The starting design is a 66-residue minibinder that lays two helices against a CheW-like domain-containing protein from Treponema. Every structure and outcome here is a model's prediction, not an experimental finding.

Target sequence: MPQPDRFISIAYQQIDFLIPNDCVASSVGVKDLDMKQIQGKESGIYDFDEVASVFMQSPHESEIKTMIVLKSEDTENPLNHISIITTQECKVCTIPLSELSLFSDFYAEQFKKFGVLACGFKDEKLRILLDVYKTIHYMTDNELEEL

Starting binder sequence: MSEILRFLVKLLRALFEEFKRVFKRYKRSKDGEEAEELFKELREIAKQIVDVMKEIIEEEEKEEKQ

The two are predicted to dock like this:
């Protein structure tokens, strides 16, 4: 019997970004705020909309609604983690793995470097499964040197 | 595997790298007009990334030999 996996979904018009639920320590609505402490990259907090907003029809101002706290990659150092913030509401969902295409046996190493683990297209919506740590590291690294 | 898949994967890789280069310029831009132009460029690249991902999914489905 197949077991559907659980994900946190962040929806942007034609793209849903999926984060494996097992990678998430908590998801909190940001109700008031200490927006000055949230802004920028201090404290390991990253604005996911900075990257994802290009997938929307038009940018517009919205209040940050959600912070997703990820589990540390090092279980012995749980305080060494990152968080992302977004203006989108996030939903827990269950998606059968048969609806996601895994990049096995091709240039899989290249896709994992960007943090893209799988993608699927159904009902005119592209779903992209992310390893958020890898995506953040890729986008914030100085550059790829091996040209 | 397929030569088409190999090409599409290489194209997707190049698109991610170009997206990163333009994104770095966008974050460093100081002029609102420059930032708007760079944002439009990012949207064009993002559209191509989406299109190539859809093509990869379709091509993988064909190669499953169903």
């Amino acid at each position: 019997m197949p077991q559907p996996d659980r994900f946190i979904s962040i929806a942007y018009q034609q793209i849903d970004f999926l984060i494996p639920n097992d990678c998430v320590a908590s998801s909190v609505g940001v109700k008031d705020l200490d927006m000055k402490q949230i802004q920028g990259k201090e404290s390991g907090i990253y604005d996911f909309d900075e990257v994802a907003s290009v997938f929307m029809q038009s940018p517009h101002e919205s209040e940050i609604k959600t912070m997703i706290v990820l589990k540390s990659e090092d279980t012995e150092n749980p305080l060494n983690h990152i968080s992302i913030i977004t203006t989108q509401e996030c939903k827990v969902c269950t998606i059968p793995l048969s609806e996601l295409s895994l990049f096995s046996d091709f240039y899989a190493e290249q896709f994992k470097k960007f943090g893209v683990l799988a993608c699927g297209f159904k009902d005119e919506k592209l779903r992209i499964l992310l390893d958020v740590y890898k995506t953040i590291h890729y986008m914030t690294d100085n550059e790829l040197e091996e040209l | 595997m397929s030569e088409i898949l190999r090409f599409l994967v290489k194209l997707l890789r190049a698109l991610f790298e170009e997206f990163k280069r333009v994104f770095k310029r966008y974050k460093r831009s100081k002029d609102g007009e420059e930032a708007e132009e760079l944002f439009k460029e990012l949207r064009e690249i993002a559209k191509q990334i989406v299109d190539v991902m859809k093509e990869i999914i379709e091509e993988e489905e064909k190669e499953e030999k169903q």

The binder's first helix runs past target residues Y107, F111 and F114 toward Y138 and M139, and its K27 forms a salt bridge with the target's E50. The second helix covers the target's V54 and F55, then strand residues including F121, L126 and I128. Each round alters the binder and is compared with the baseline, the best design so far.

Round 1 tests E60L, a large predicted loss. The glutamate on the second helix only grazes target residues S101, L102 and F103, yet with leucine the model finds no reliable placement for the binder. Such light contacts do not explain the result.

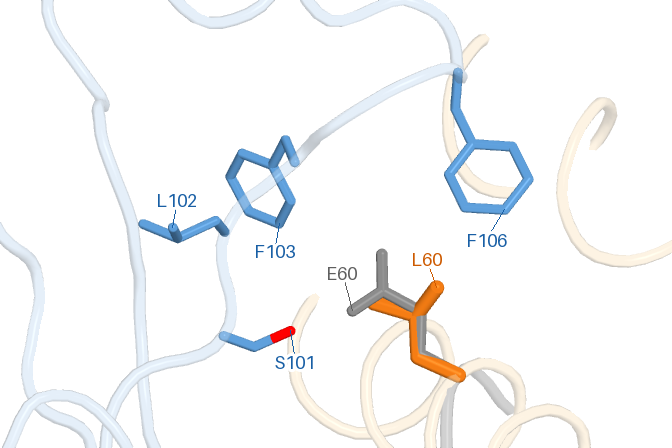
E60L laid onto the earlier pose near target S101, L102 and F103, with the old side chain gray, the new one orange and target residues blue. These views use one predicted model apiece and draw its polar contacts as dashes; the description keeps to bonds found in a majority of the models.

Round 2 tests R13L, which is predicted to boost binding greatly. The arginine on the first helix hydrogen-bonds to the target's Q110 and rests on F114, but lies near the like-charged K113. Leucine packs against target Q110, F111 and F114, probably suiting this aromatic patch while removing the repulsion. Binder F19 and I49 also gain contact with target F55. This becomes the baseline.

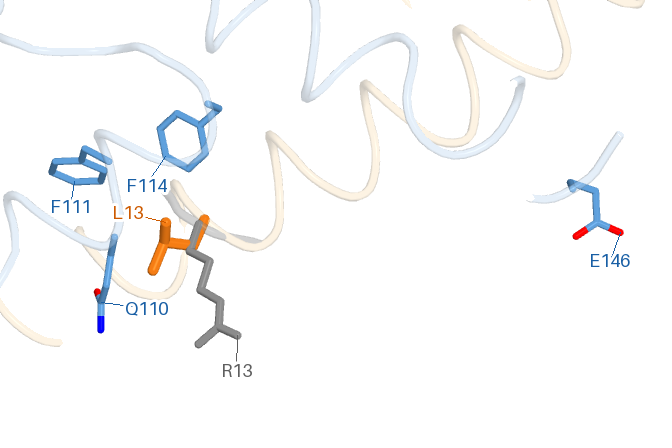
R13L beside target Q110, F111 and F114.

With R6H, L13H and E17D in round 3, the design is less likely to bind, by the model. Binder position 6 stays peripheral, while the more polar H13 loses the target's F111. The shorter D17 keeps its hydrogen bonds to target Y138 but no longer packs against it. Thinner packing along the first helix may be the cost.

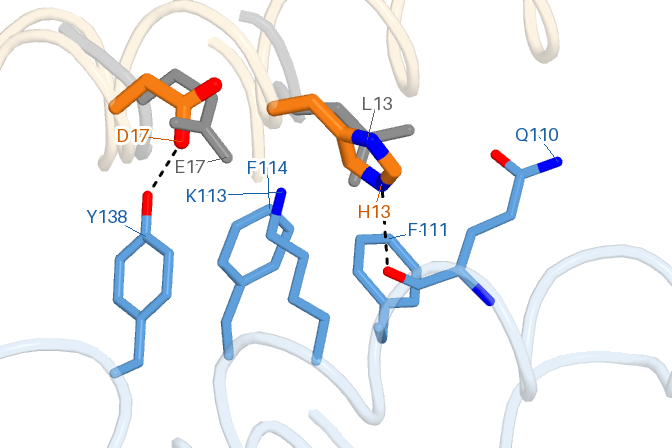
L13H and E17D near target F111, F114 and Y138.

Round 4 combines L13R, R43M and E60T and is strongly disfavored by the calculation. No dependable pose emerges. The set restores the unfavorable arginine at 13 and removes the one at 43, whose hydrogen bonds to the backbone of target M56 and Q57 a methionine side chain cannot replace. The three effects cannot be separated.

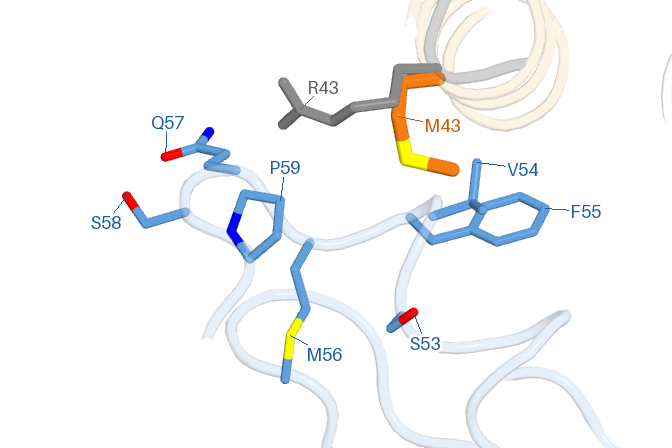
R43M laid onto the earlier pose near target V54, M56, Q57 and P59.

M1P, K54I and E61K, in round 5, bring a predicted gain. At the binder's tip, proline rests on target F106, whereas methionine lay on Y107. On the second helix, isoleucine keeps lysine's contact with target F121, offering the ring an uncharged partner, and K61 newly brushes the same residue. No single change can be credited, and all three enter the baseline.

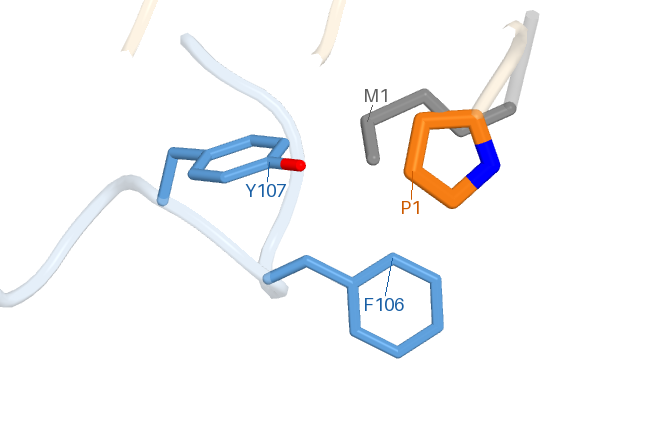
M1P beside target F106 and Y107.

In round 6, R6E, F23L and I54T give a design far inferior by the score. Binder F23 packs against target E50, V51 and M139, which the smaller leucine scarcely reaches. T54 still meets target F121 and E6 picks up Y107, but binder F19 and I49 lose target F55. Poorer filling around the ring's former site is a plausible cause.

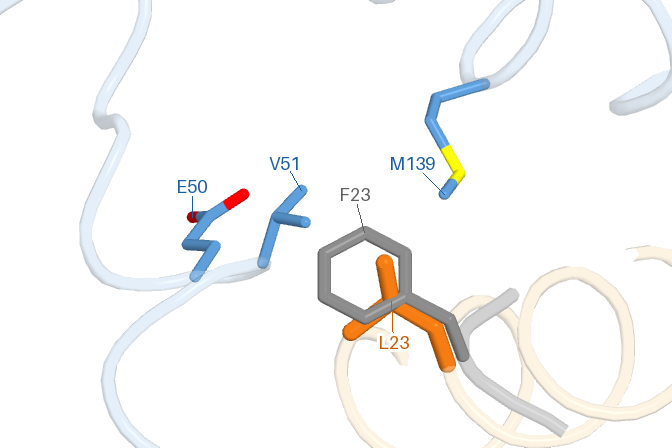
F23L near target E50, V51 and M139.

Round 7 tries V50I, with essentially no predicted change. Isoleucine keeps valine's contacts with target F55 and L126 and adds I15. The site seems to have room for an extra carbon without rewarding it, and the baseline keeps valine.

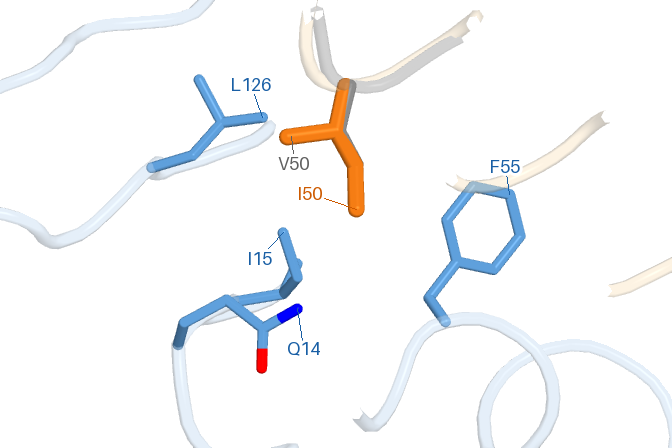
V50I among target I15, F55 and L126.

K20E, R21S and F39W leave round 8 about level by the score. Binder position 20 trades a hydrogen bond to the backbone of target Y138 for one to N142, and W39 adds target P59 to its contact with V54. Position 21 has no steady partner either way. Binder E17 loses some contact with target Y138, so gains and losses may cancel. The set is not adopted.

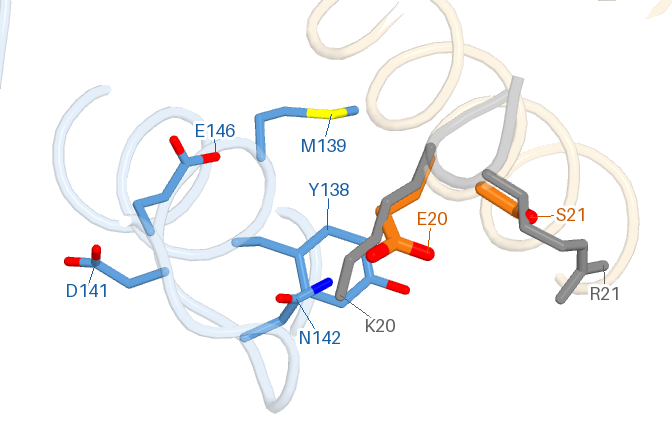
K20E and R21S near target Y138, M139 and N142.

Round 9 introduces L13F, A46F and I57V, which are predicted to diminish binding sharply. F13 misses the target's F111, and the shorter V57 gives up target G120 and F121 while touching S101. F46 adds target I15, but binder F19, I49 and V50 all lose target F55, suggesting that a ring in place of alanine crowds out its neighbors.

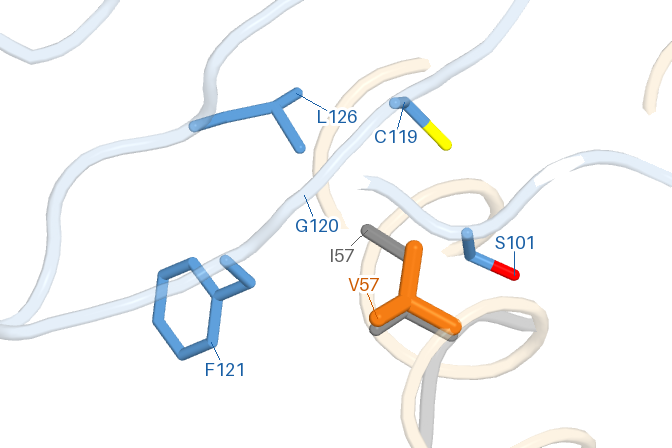
I57V near target S101, C119, G120 and F121.

For R21K, A46D and I54L in round 10, the predicted loss is large. K21 remains clear of the target, and L54 stays on target F121. Aspartate at 46 hydrogen-bonds to target S53 and the backbone of S53 and V54, but loses F55, while binder F19 loses both V54 and F55. The new bonds probably cannot repay placing a charge on this nonpolar surface.

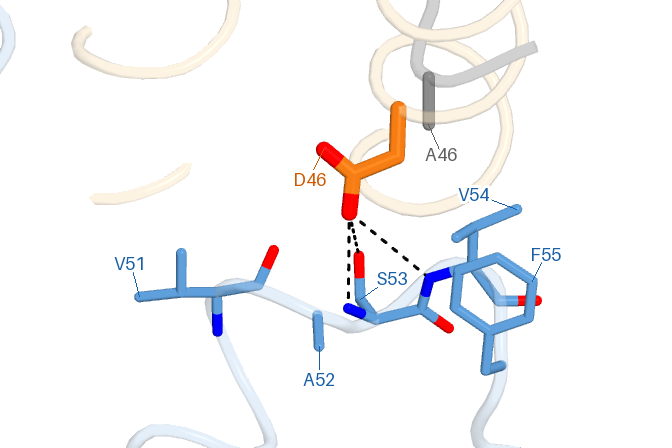
A46D beside target S53, V54 and F55.

Round 11 tests K24L, and the calculation shows no real preference. Lysine lies against the target's E143, whereas leucine only skims M139. Neither contact appears decisive, and lysine stays.

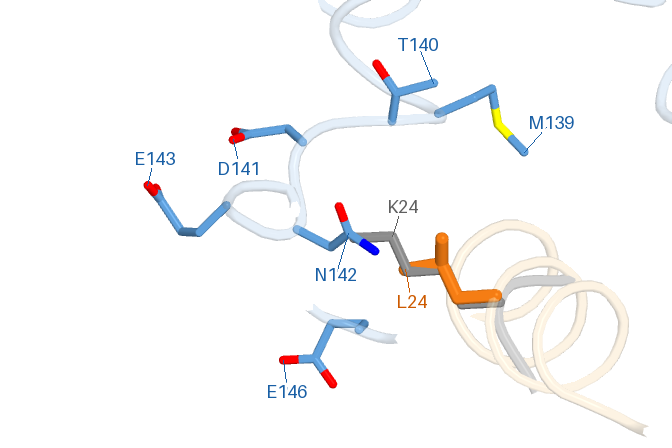
K24L near target M139 and E143.

F19V, F23S and K27N make the design of round 12 much less likely to bind, by the model. F19 spans target V51, V54, F55 and M139, yet valine holds none of them steadily. S23 keeps only a faint touch on target M139, and neutral N27 cannot form the salt bridge with target E50. Together the changes strip this end of the first helix of most of its contacts.

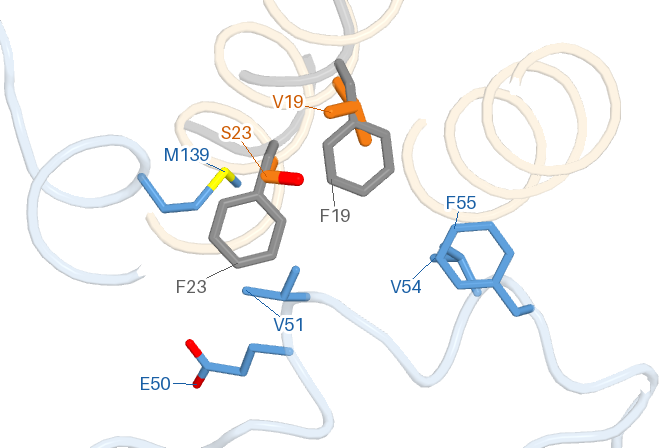
F19V and F23S facing target E50, V51, V54, F55 and M139.

Round 13, with R6K, F16L and R43V, is far inferior by the score. K6 gains target Y107. L16 still meets target F114 but lacks the backbone hydrogen bond to Y138 seen with F16. V43 touches only target Q57, giving up arginine's hydrogen bonds and its packing on V54 and P59. Either shrunken side chain could contribute.

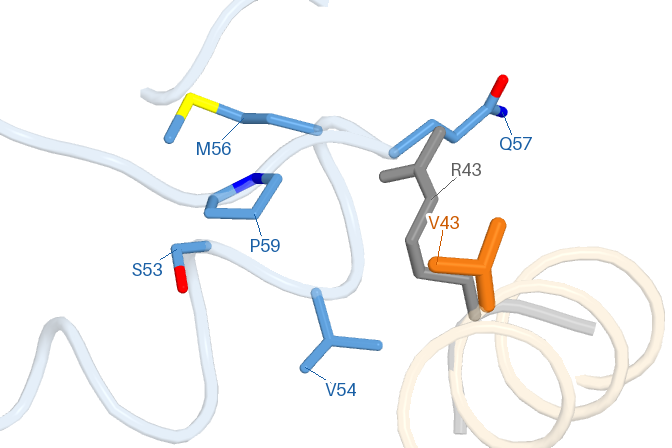
R43V near target V54, M56, Q57 and P59.

The calculation heavily disfavors F23V, R43H and M53T in round 14. V23 retains only target M139. H43 hydrogen-bonds to the backbone of target V54 instead of M56 and Q57. Where M53 stretches across target V116, C119, L126 and I128, threonine reaches L126 alone. All three replacements are shorter, and the interface appears underfilled.

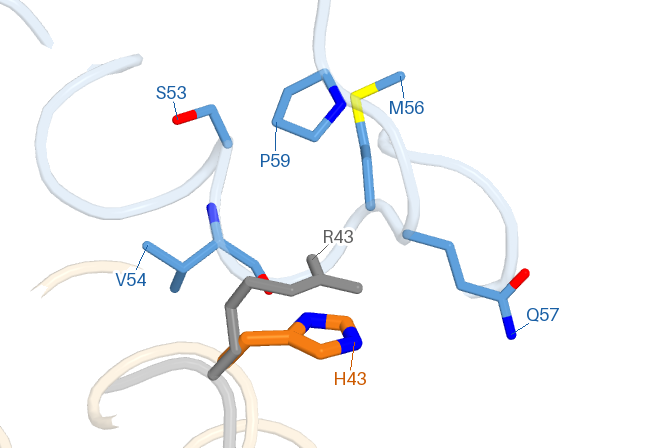
R43H near target V54, M56 and Q57.

In round 15, P1I, L13W and R21N are predicted to diminish binding. I1 leaves the target's F106, and N21 makes no steady contact. Tryptophan at 13 touches target Q110, K113 and F114 but misses F111, as arginine, histidine and phenylalanine do. Leucine's compact, branched shape may be what lets it reach that ring.

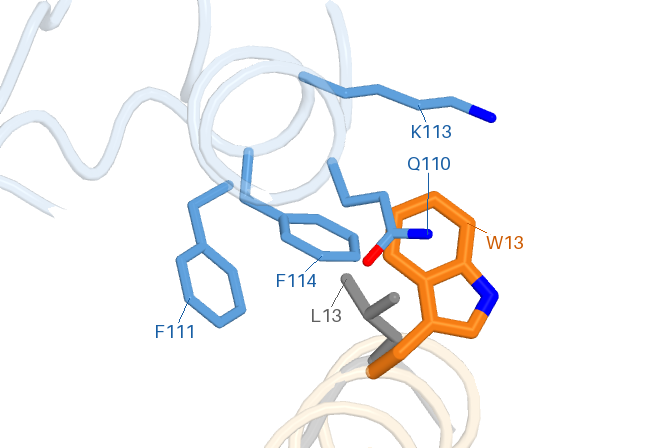
L13W beside target Q110, F111, K113 and F114.

K10N, in round 16, leaves the design about as likely to bind, by the model. Neither side chain on the first helix contacts the target steadily, which fits the result, and the baseline stands.

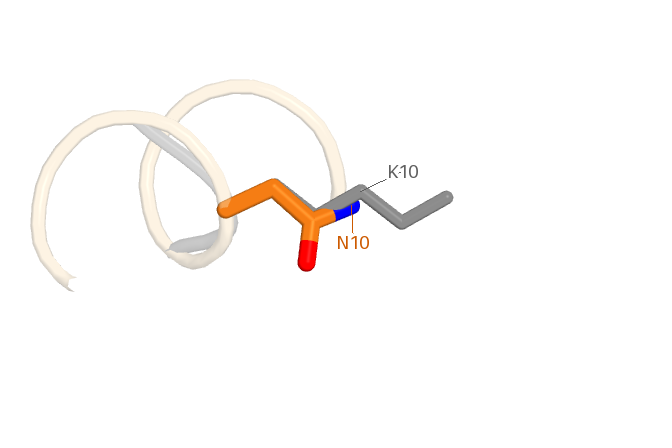
K10N, with no target residue close enough to be drawn.

Round 17 brings I49Q, I54V and E58D, and a predicted loss. Polar Q49 barely reaches the target's F55, which isoleucine packs against, and binder F19 loses that ring too. V54 of the binder keeps target F121, while D58 gives up a faint contact with it. Reduced cover of target F55 is a reasonable explanation.

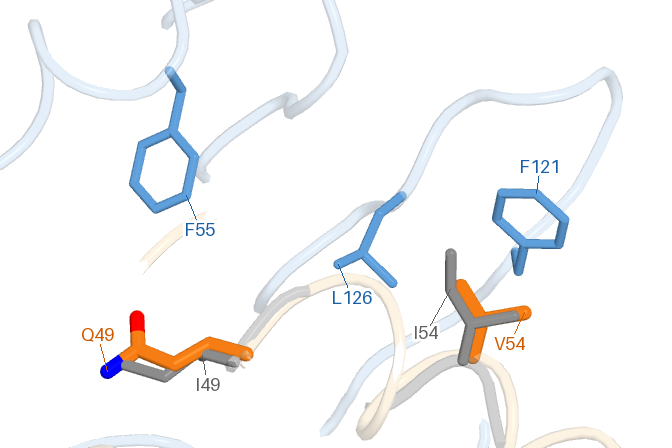
I54V and I49Q near target F55, F121 and L126.

With V9L, K20A and A46M, round 18 is strongly disfavored by the calculation. L9 adds target F103 to Y107 and F111, and M46 keeps alanine's partners, target V54 and F55. A20 loses the hydrogen bond to the backbone of target Y138, and binder E17 loses some contact with that tyrosine. Round 8 tolerates similar losses, so crowding at 9 or 46 may contribute, though the contacts do not settle it.

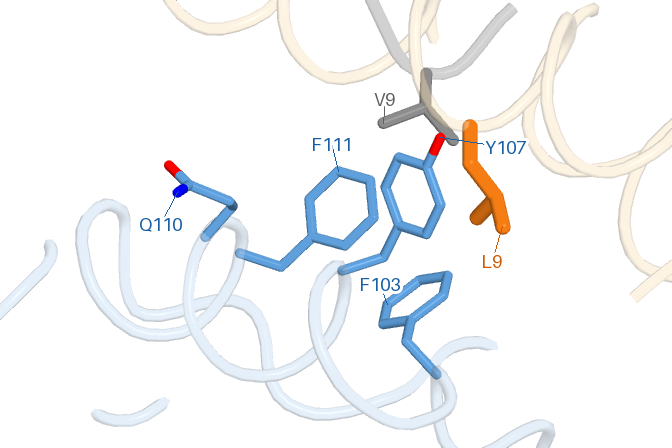
V9L near target F103, Y107 and F111.

Round 19 tests E60Q, which is roughly equal by the score and is not kept. Glutamine, like glutamate, brushes target S101, L102 and F103. Set beside the leucine and threonine variants, this suggests that a long polar side chain matters more here than charge.

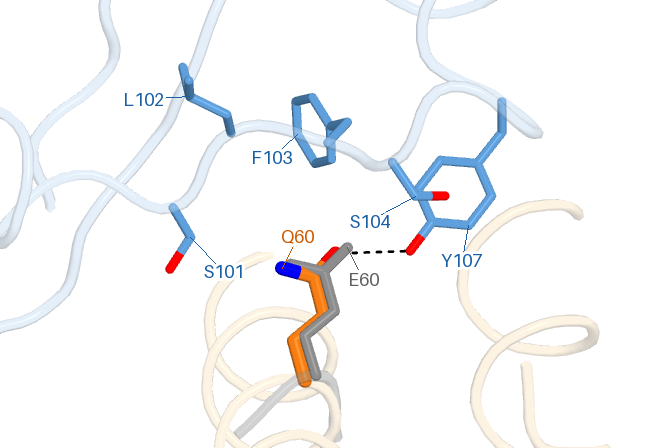
E60Q near target S101, L102, F103 and Y107.

The best design overall comes from round 5 and carries M1P, R13L, K54I and E61K. It is far superior to the start by the score, with a confidently predicted interface.

Final binder sequence: PSEILRFLVKLLLALFEEFKRVFKRYKRSKDGEEAEELFKELREIAKQIVDVMIEIIEEEKKEEKQ

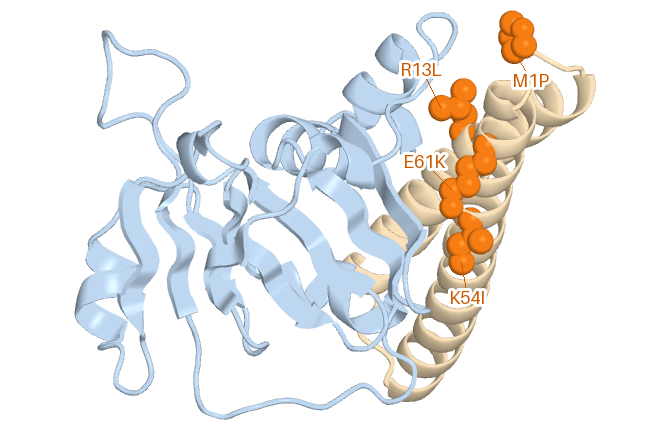
The final complex, with the target pale blue, the binder pale orange and side chains that differ from the start as orange spheres.

The predictions favor a binder that covers this target's nonpolar patches with closely fitted side chains. The clearest case is leucine at 13, against target F111 and F114 and bringing no positive charge near K113. Evidence for the other favored residues comes mostly from combined changes. On the first helix, these are phenylalanines at 16, on target F114, and at 19 and 23, around target V51 and M139. On the second, they are a small alanine at 46 and aliphatic residues at 49 and 50 over target F55, a long methionine at 53 across the strands, and isoleucines at 54 and 57 on target F121.

Among polar residues, the favored design keeps R43 reaching the target's backbone and K27 paired with target E50, and position 60 accepts glutamate or glutamine. Positions 10 and 24 tolerate the changes tried. The calculations argue against shrinking the large anchors, putting rings at 13, adding bulk or charge at 46, placing leucine at 60, and loosening the packing around target F55.